User: The target is large ribosomal subunit protein uL23 from Nitrososphaeria.

Target sequence: MSKETTTKAAASAAEPKKEAPKKEANATAAPTISMTAEEATSLIIAPYVTEKTFNQIEKENKLAFIVAEKASKKEIIEAIQILYEAEATEVNTTRTIRGKKAFVRFKAPEGARDLATKLGLV

Starting nanobody, numbered sequentially along the chain: EVQLQESGGGLVQAGGSLRLSCAASGSTLSLYLLGWYRQAPGKQREVVAVITIGGRATYVDSVKGRFTISRDNAKNTVYLQMNSLKPEDTAVYYCNVINLLNPRYQEWGKGTLVTVSS

Computed backbone of the complex, before any changes:
């Protein structure tokens, strides 16, 4: 009969809207909910390999990509993880005539070479 | 350009099994991220399973343990084995392929209907 059973407490505390599986809670809360493969495709345009960037694969554990102009470094890291199943530790971007380039360093010691090999780039 | 043809849908009783196939022509799938999506009536299309070029699969929670995605690069085909089907699995199932050398280009199948009766 009391008004305390109303949504007053529910409005502030009872709206723990997450009925989601706990695994998603551990997903580091990607920028929104969790980036889908479809969303990731809008950010990564293509891997970019030349003789110069090939040396970076071996010497610096980096692989270059052409990415969307709007893509942030955080979004690039996440998209690479989703599309290529590779964990990046660092991303540097630069604008060029060909578009925005991202140089992605990988956590695994030979991560760039392993990925480039899987993609047939080396 | 990749052309996709799904097959294997149909009517099945709850608890039953179906195997969906998606055969590709026009290009090889070896450098593609492959997936199955579904769309139930009145709902948005949702991811069901995705498999990487290295063979690592991920699934939406509602199908984990019941569905298995696999790829056969020699046959240029992706599969979805669906076990322990539930009425909630009723939907049109679509295969999707994403070219990892040019991810903005992706293709969708036309879909195959799966109906699970109780």
């Amino acid at each position: 009969m009391s008004k305390e059973t109303t949504t007053k407490a529910a409005a502030s505390a009872a709206e723990p809207k997450k009925e989601a599986p706990k695994k998603e809670a551990n997903a580091t809360a990607a920028p929104t909910i969790s980036m889908t493969a479809e969303e990731a495709t809008s950010l990564i345009i293509a891997p970019y390999v030349t003789e110069k960037t090939f040396n970076q694969i071996e010497k610096e554990n980096k692989l270059a990509f052409i990415v969307a102009e709007k893509a942030s470094k955080k979004e690039i890291i996440e998209a690479i993880q989703i599309l290529y199943e590779a964990e990046a530790t660092e991303v540097n971007t630069t604008r060029t005539i060909r578009g925005k380039k991202a140089f992605v360093r990988f956590k695994a010691p030979e991560g760039a070479r392993d990925l480039a090999t899987k993609l047939g780039l080396v | 350009e990749v052309q996709l043809q799904e097959s294997g849908g149909g009517l099945v009783q709850a608890g039953g099994s179906l195997r969906l196939s998606c055969a590709a022509s026009g290009s090889t799938l070896s450098l593609y991220l492959l997936g199955w999506y579904r769309q139930a009536p009145g709902k948005q299309r949702e991811v069901v399973a995705v498999i990487t070029i290295g063979g690592r699969a991920t699934y939406v929670d509602s199908v984990k343990g019941r569905f298995t995605i696999s790829r056969d690069n020699a046959k240029n085909t992706v599969y979805l084995q669906m076990n322990s089907l539930k009425p909630e699995d009723t939907a049109v199932y679509y295969c999707n392929v994403i070219n990892l050398l040019n991810p903005r280009y992706q293709e969708w199948g036309k879909g195959t209907l799966v109906t699970v009766s109780s």

All structures and outcomes here are computed predictions, untested by experiment. What does the first step, L101F, do?

Expert: L101F is predicted to impair binding greatly. The binder's Leu101, in CDR3, rests against Leu119 on a target helix. With phenylalanine there, the complex cannot be modelled reliably. The ring is still hydrophobic, so its shape may be the problem. The starting design remains the parent, the one that new replacements are made on.

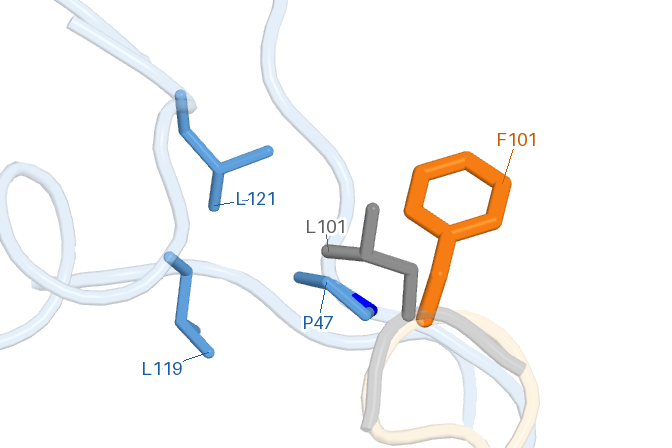
L101F overlaid on the parent's pose near target Pro47, Leu119 and Leu121, with the old side chain gray, the new one orange and target residues blue. Only one of the repeated predictions is pictured each time, with dashes for its possible hydrogen bonds; the text follows the consensus of the predictions, so the two can differ.

User: What about T52V/N102A?

Expert: This pair is predicted to impair binding severely. In CDR2, Thr52 touches the target's Glu85 and hydrogen bonds to it. Valine keeps the contact but has no hydroxyl to make the bond. CDR3 position 102 only grazes the target's Ile45, before and after. The lost bond is a plausible cause, though the two replacements are not tested separately.

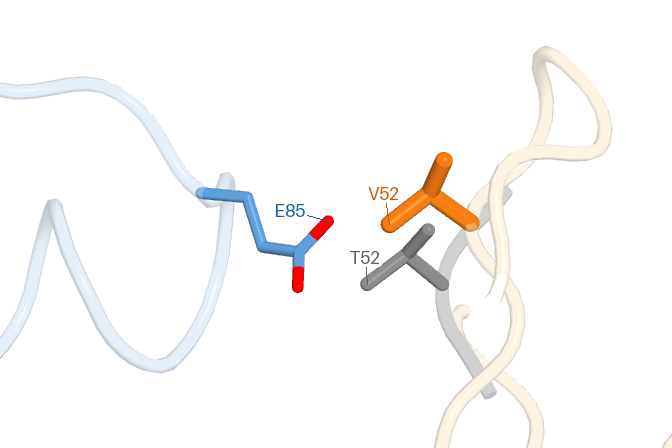
T52V beside the target's Glu85.

User: And I98K?

Expert: A large impairment of binding is predicted for I98K. Ile98, in CDR3, lies against the target's Thr41. Lysine keeps that contact and adds a salt bridge to Glu38 on the same helix, while the binder changes position. The contacts alone don't explain the loss, but a new charge pair evidently does not guarantee a gain.

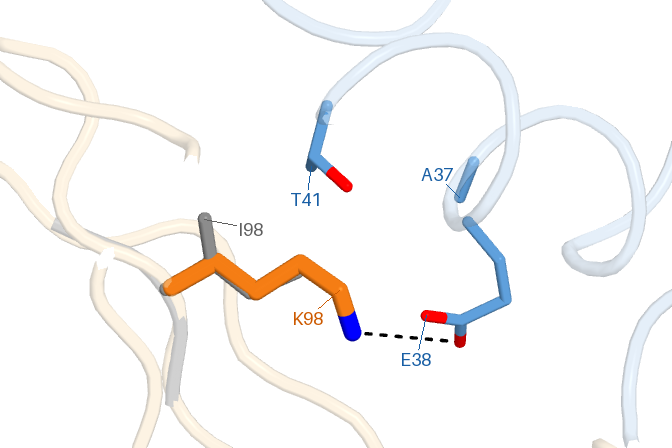
I98K near target Ala37, Glu38 and Thr41, with the old binder overlaid on the new pose.

User: How does T52I/R104N fare?

Expert: It is predicted to impair binding sharply, and no dependable complex emerges. Isoleucine cannot make Thr52's hydrogen bond to the target's Glu85. Asparagine shortens and neutralizes CDR3's Arg104, which only brushes the target's Thr41. Either could be responsible.

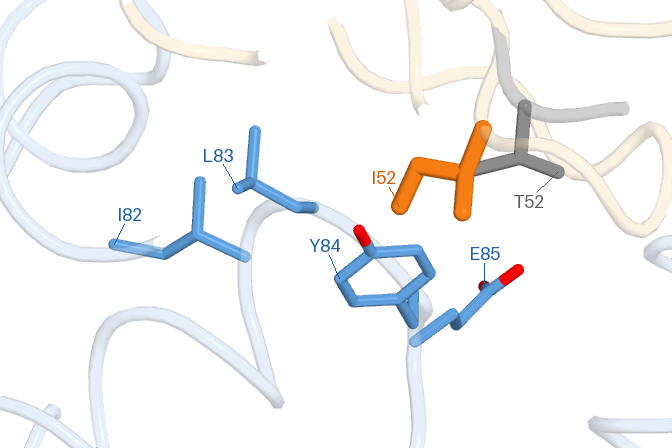
T52I overlaid on the parent's pose, beside target Ile82, Leu83, Tyr84 and Glu85.

User: What happens with R104P?

Expert: R104P is predicted to impair binding greatly, leaving the binder's placement uncertain. Arg104's marginal contact with the target's Thr41 hardly accounts for that. A second proline directly after the binder's Pro103 restricts the backbone and removes an amide hydrogen, so it may distort CDR3.

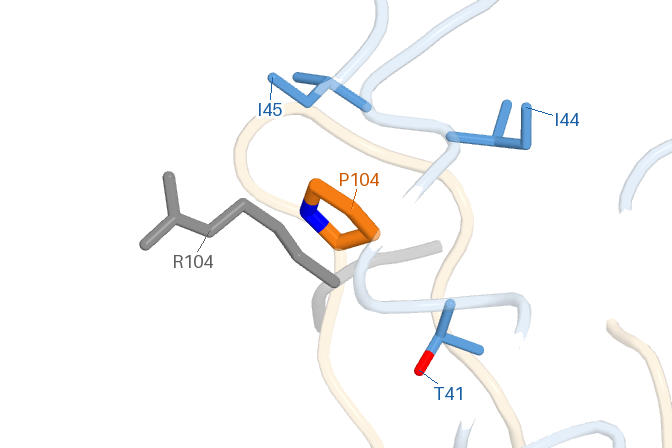
R104P overlaid on the parent's pose, near target Thr41, Ile44 and Ile45.

User: And L101W?

Expert: For L101W, the prediction is severely impaired binding. Leucine's contact with the target's Leu119 gives way to a complex that cannot be modelled with confidence. Tryptophan is bulkier still than phenylalanine, and both results suggest that a flat, rigid ring fits poorly here. The starting design is still the parent.

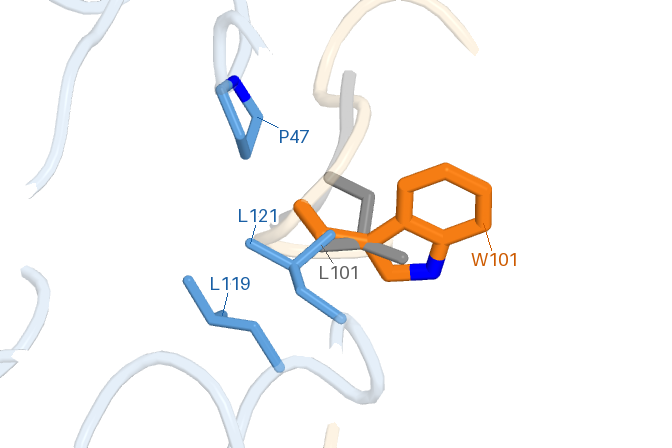
L101W near target Pro47, Leu119 and Leu121.

User: What does T52Y do?

Expert: T52Y is predicted to improve binding, and it becomes the parent. Tyrosine gives up threonine's hydrogen bond to the target's Glu85, but still touches that residue, spreads over Leu83 and Tyr84, and hydrogen bonds to the backbone of Ile82. Elsewhere, the binder's Leu33 meets target Leu83, and its Ile53 meets target Leu119. The gain probably reflects this broader hydrophobic contact, together with a polar tip that still finds a partner.

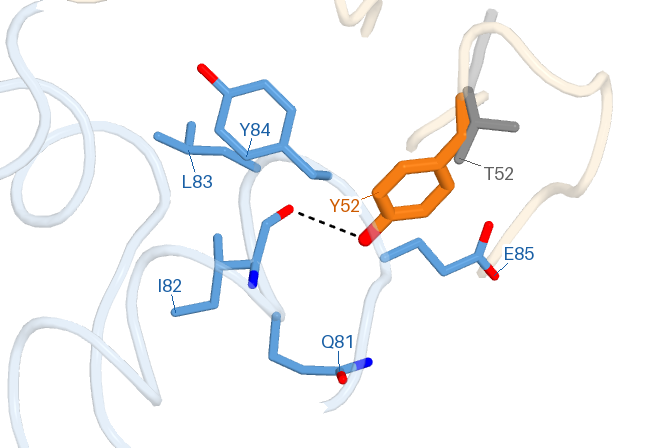
T52Y beside target residues Gln81 to Glu85, with the old binder overlaid on the new pose.

User: What about Y52T/I98V?

Expert: Together they are predicted to impair binding, so Tyr52 and Ile98 stay. Threonine recovers the bond to the target's Glu85 but loses tyrosine's contacts with Ile82, Leu83 and Tyr84. In this parent Ile98 touches target Thr41 and Leu83, while the shorter valine reaches only Thr41. The binder moves, its Leu33 leaves Leu83, and its Ile53 and Leu100 leave the target's Leu119. Reduced hydrophobic contact is a likely cause, with each replacement's share unknown.

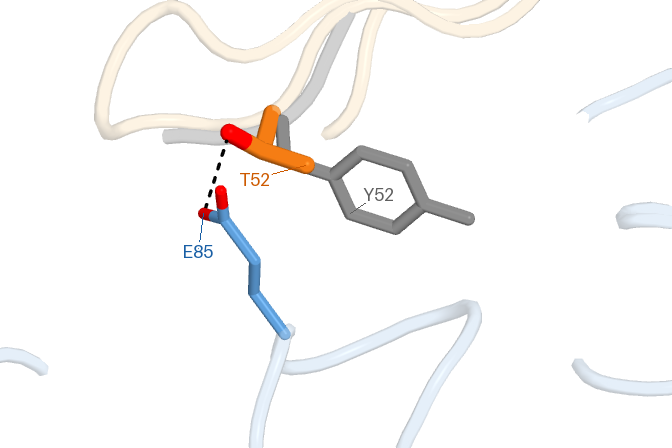
Y52T beside target Glu85, with the old binder overlaid on the new pose.

User: And I53M?

Expert: Binding is predicted to be impaired by I53M. Both side chains at this CDR2 position touch the target's Lys118 and Leu119. However, the binder resettles, losing Tyr52's bond to the target's Ile82 backbone and Leu100's contact with Leu119. Branched isoleucine may brace the loop better than flexible methionine.

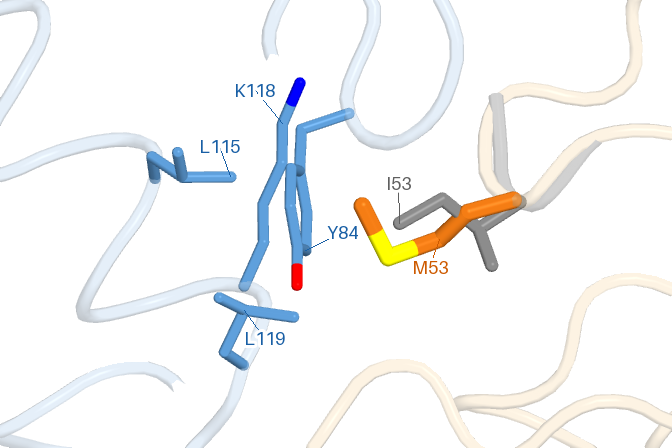
I53M near target Tyr84, Leu115, Lys118 and Leu119, with the old binder overlaid on the new pose.

User: How does Q106H fare?

Expert: Q106H is predicted to improve binding, and it joins Tyr52 in the parent. Gln106, late in CDR3, hydrogen bonds to the target's Thr41, whereas histidine leans against that residue without the bond. A compact ring may sit better on the helix, although this exchange of contacts does not clearly explain the gain.

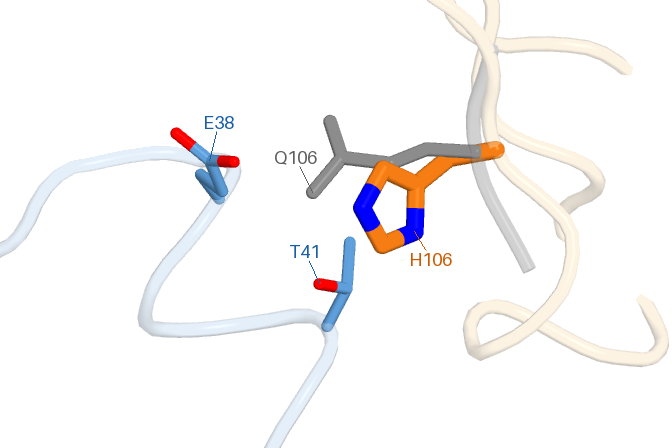
Q106H near target Glu38 and Thr41, with the old binder overlaid on the new pose.

User: What happens with Y52M?

Expert: This replacement is predicted to impair binding greatly. In the current parent's model, Tyr52's only steady contact is with the target's Glu85. Methionine touches both Glu85 and Ile82, and the binder's orientation changes. The added contact gives no reason for a loss, though methionine lacks tyrosine's rigid ring and hydroxyl.

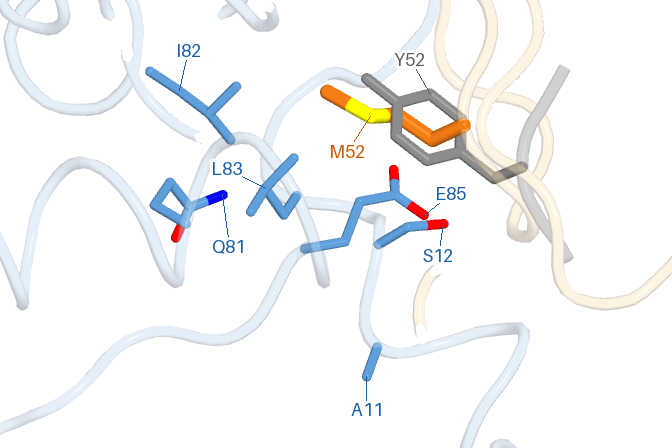
Y52M near target Gln81, Ile82, Leu83 and Glu85, with Ala11 and Ser12 also drawn.

User: And I98T?

Expert: I98T is predicted to impair binding severely. Ile98 now spans the target's Ala37, Thr41 and Leu83, linking two helices. The smaller, more polar threonine only skims Thr41, and the binder moves. It probably leaves this largely nonpolar patch underfilled.

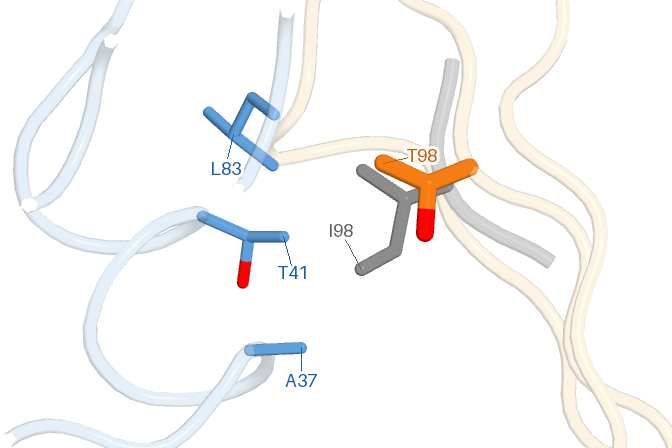
I98T near target Ala37, Thr41 and Leu83.

User: What about L101H?

Expert: Here the prediction is greatly impaired binding. Histidine keeps leucine's contact with the target's Leu119 and adds a hydrogen bond to its backbone, yet the binder is displaced. All three rings tried here fare badly, which points to a preference for leucine's aliphatic shape.

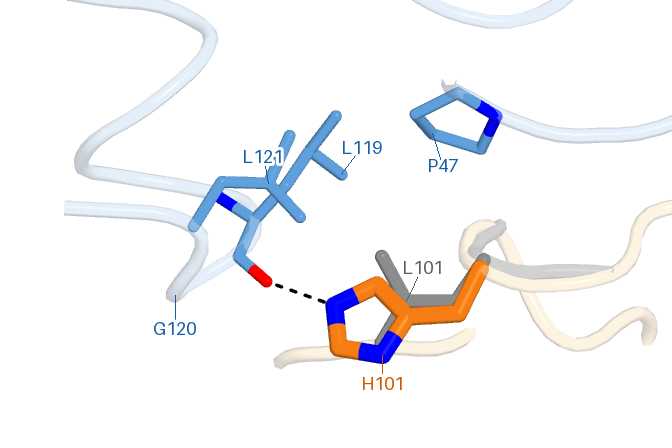
L101H near target Pro47, Leu119, Gly120 and Leu121.

User: What does I98K/P103L do?

Expert: The pair is predicted to improve binding, and both replacements enter the parent. Lys98 gives up isoleucine's contacts with target Ala37 and Leu83, keeps Thr41 and forms a salt bridge with Glu38. Also in CDR3, Pro103 touches target Thr41, Ile44 and Leu83, whereas Leu103 lies along Ile44 and Ile45 and makes a backbone-to-backbone hydrogen bond with Ile45. Unlike proline, leucine has an amide hydrogen and a freer backbone, which may help it pair with this strand.

The binder also repositions. Its framework Tyr37 hydrogen bonds to target Glu38, its Val50 meets Ala37, and its Tyr52 meets Ile82. Its Tyr52 and Arg56 leave target Glu85, and its Leu33 slips off Leu83. Since I98K alone fares badly in the starting design, lysine may need Leu103 or the other replacements carried forward. P103L is not tested alone, so neither earns sole credit.

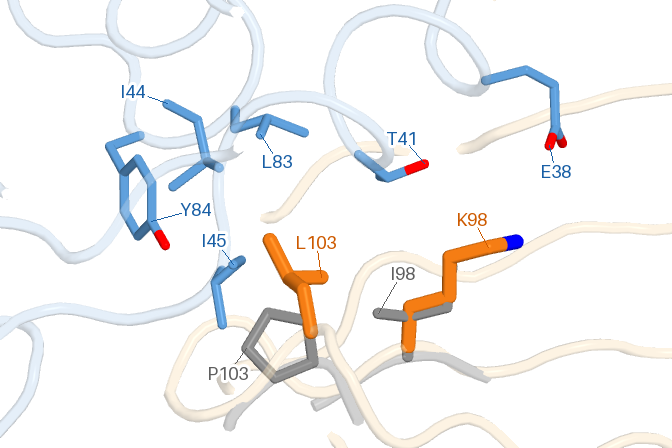
I98K/P103L near target Glu38, Thr41, Ile44, Ile45, Leu83 and Tyr84, with the old binder overlaid on the new pose.

User: And Y52T on this parent?

Expert: Y52T is predicted to impair binding. Tyr52 now covers the target's Ala37, Ile82 and Leu83. Threonine trades these for a hydrogen bond to Glu85, and the binder's Leu33 regains Leu83. This isolated replacement suggests that the ring's coverage is worth more than that bond, so tyrosine stays.

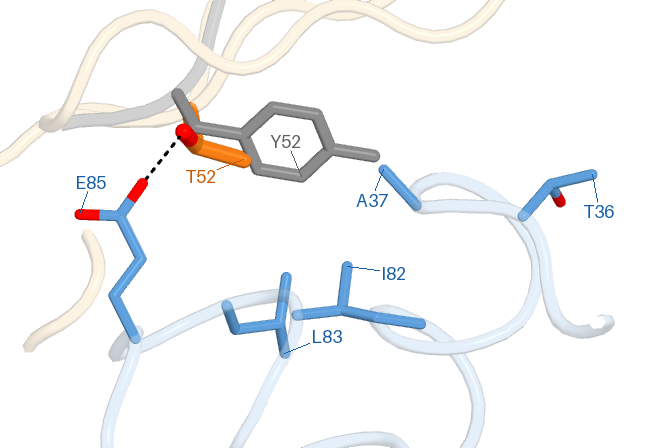
Y52T near target Thr36, Ala37, Ile82, Leu83 and Glu85.

User: How does L34A fare?

Expert: L34A is predicted to leave binding essentially unchanged. Neither side chain at this CDR1 position makes a lasting contact with the target, which fits a neutral result. The parent keeps Leu34.

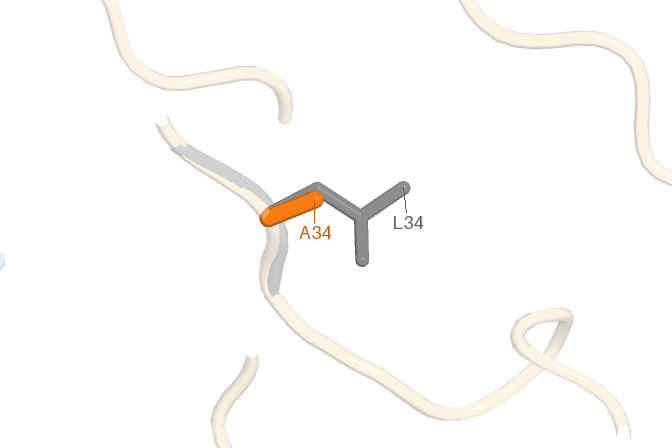
L34A, with the old binder overlaid on the new pose and no target residue close enough to draw.

User: What about K98L/L100K?

Expert: They are predicted to impair binding greatly, and no trustworthy complex is obtained. Leucine cannot make Lys98's salt bridge to the target's Glu38. Meanwhile CDR3's Leu100, which nestles against target Leu83 and Tyr84 and bonds to Tyr84 through its backbone, becomes charged. Losing a charge pair and putting lysine on a hydrophobic surface could each be costly.

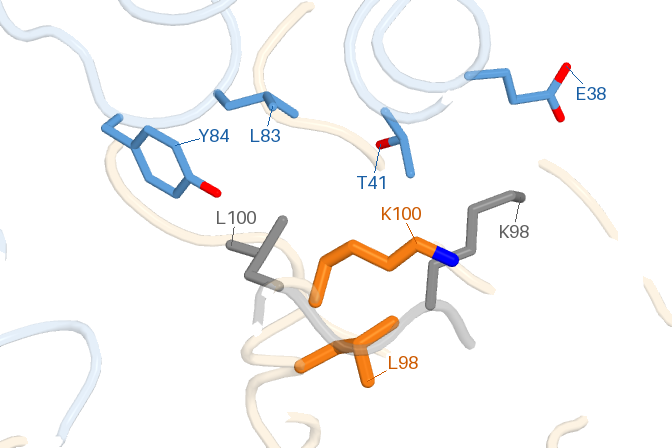
K98L/L100K near target Glu38, Thr41, Leu83 and Tyr84.

User: And L33F/Y52F?

Expert: A severe impairment of binding is predicted, with the binder's placement again unresolved. Leu33, in CDR1, lightly touches the target's Ala37, Thr41 and Leu83, so a ring there could crowd the interface. Phe52 removes the hydroxyl from the side chain covering target Ala37, Ile82 and Leu83. The pair cannot show whether that hydroxyl matters by itself.

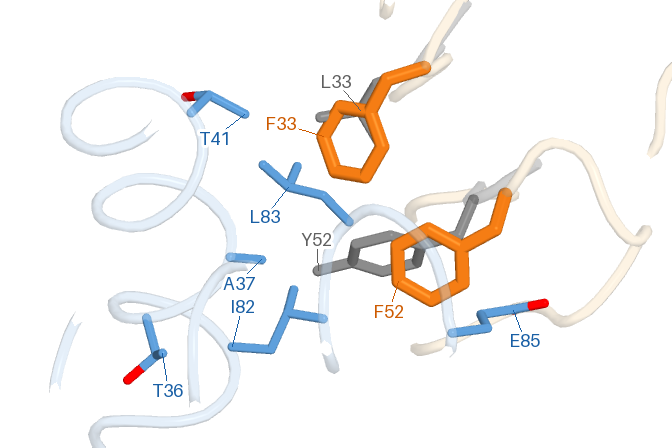
L33F/Y52F near target Thr36, Ala37, Thr41, Ile82, Leu83 and Glu85.

User: What does S30K do?

Expert: S30K is predicted to make no real difference to binding. Neither serine nor lysine at this CDR1 position engages the target steadily, so the added charge seems to have no partner. The parent keeps Ser30.

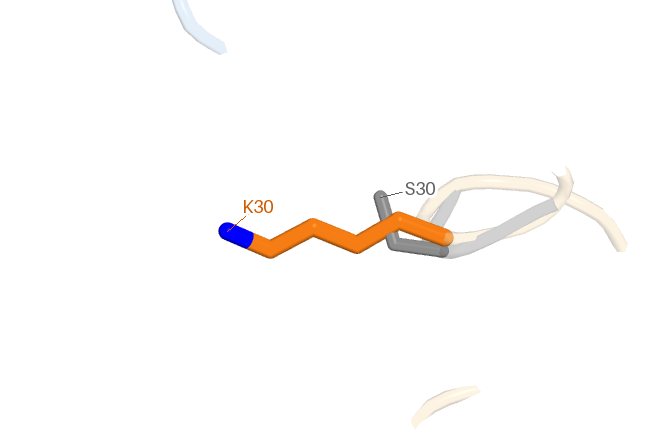
S30K, with the old binder overlaid on the new pose and no target residue close enough to draw.

User: Which design is best overall?

Expert: The one carrying T52Y/I98K/P103L/Q106H. It is predicted to bind much better than the starting nanobody, and its interface is modelled with confidence.

Final sequence: EVQLQESGGGLVQAGGSLRLSCAASGSTLSLYLLGWYRQAPGKQREVVAVIYIGGRATYVDSVKGRFTISRDNAKNTVYLQMNSLKPEDTAVYYCNVKNLLNLRYHEWGKGTLVTVSS

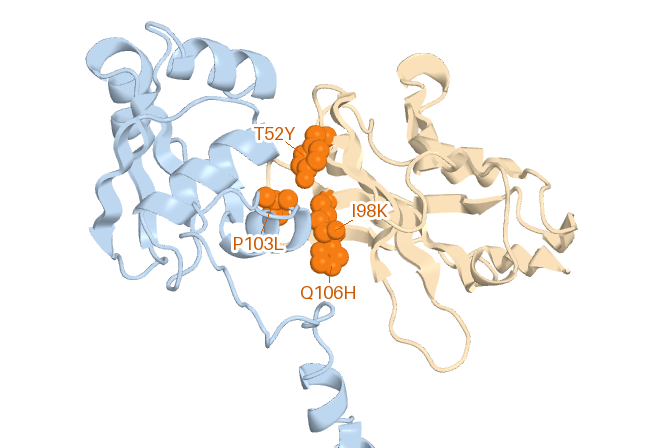
The whole final complex, with the target pale blue, the binder pale orange and side chains that differ from the start as orange spheres.

User: What does this target want from a binder?

Expert: The predictions favor broad hydrophobic contact with a few well-placed polar bonds. The binder's Tyr52 covers target Ala37, Ile82 and Leu83, with its Val50 also on Ala37, and tyrosine outperforms both threonine and methionine at 52. The binder's Leu100 sits against target Leu83 and Tyr84, and its Leu31 and Leu101 meet Leu119.

The target's Glu38 takes a salt bridge from the binder's Lys98 and a hydrogen bond from its Tyr37, although lysine is favored only in the design that also has Leu103. That leucine lies on target Ile44 and Ile45 and pairs with the strand's backbone, while the binder's Arg104 rests on Ile45. The backbone of the binder's Gly54 bonds to target Glu85. Histidine is favored over glutamine at 106, despite having no steady contact in the final model.

The predictions disfavor rings at binder position 101, methionine at 53, threonine at 98 and proline at 104. Lysine at 100 and phenylalanine at 33 are suspect, but appear only in pairs, while the replacements at 30 and 34 make little difference. Above all, an added hydrogen bond or salt bridge appears to help only when the surrounding surfaces also fit.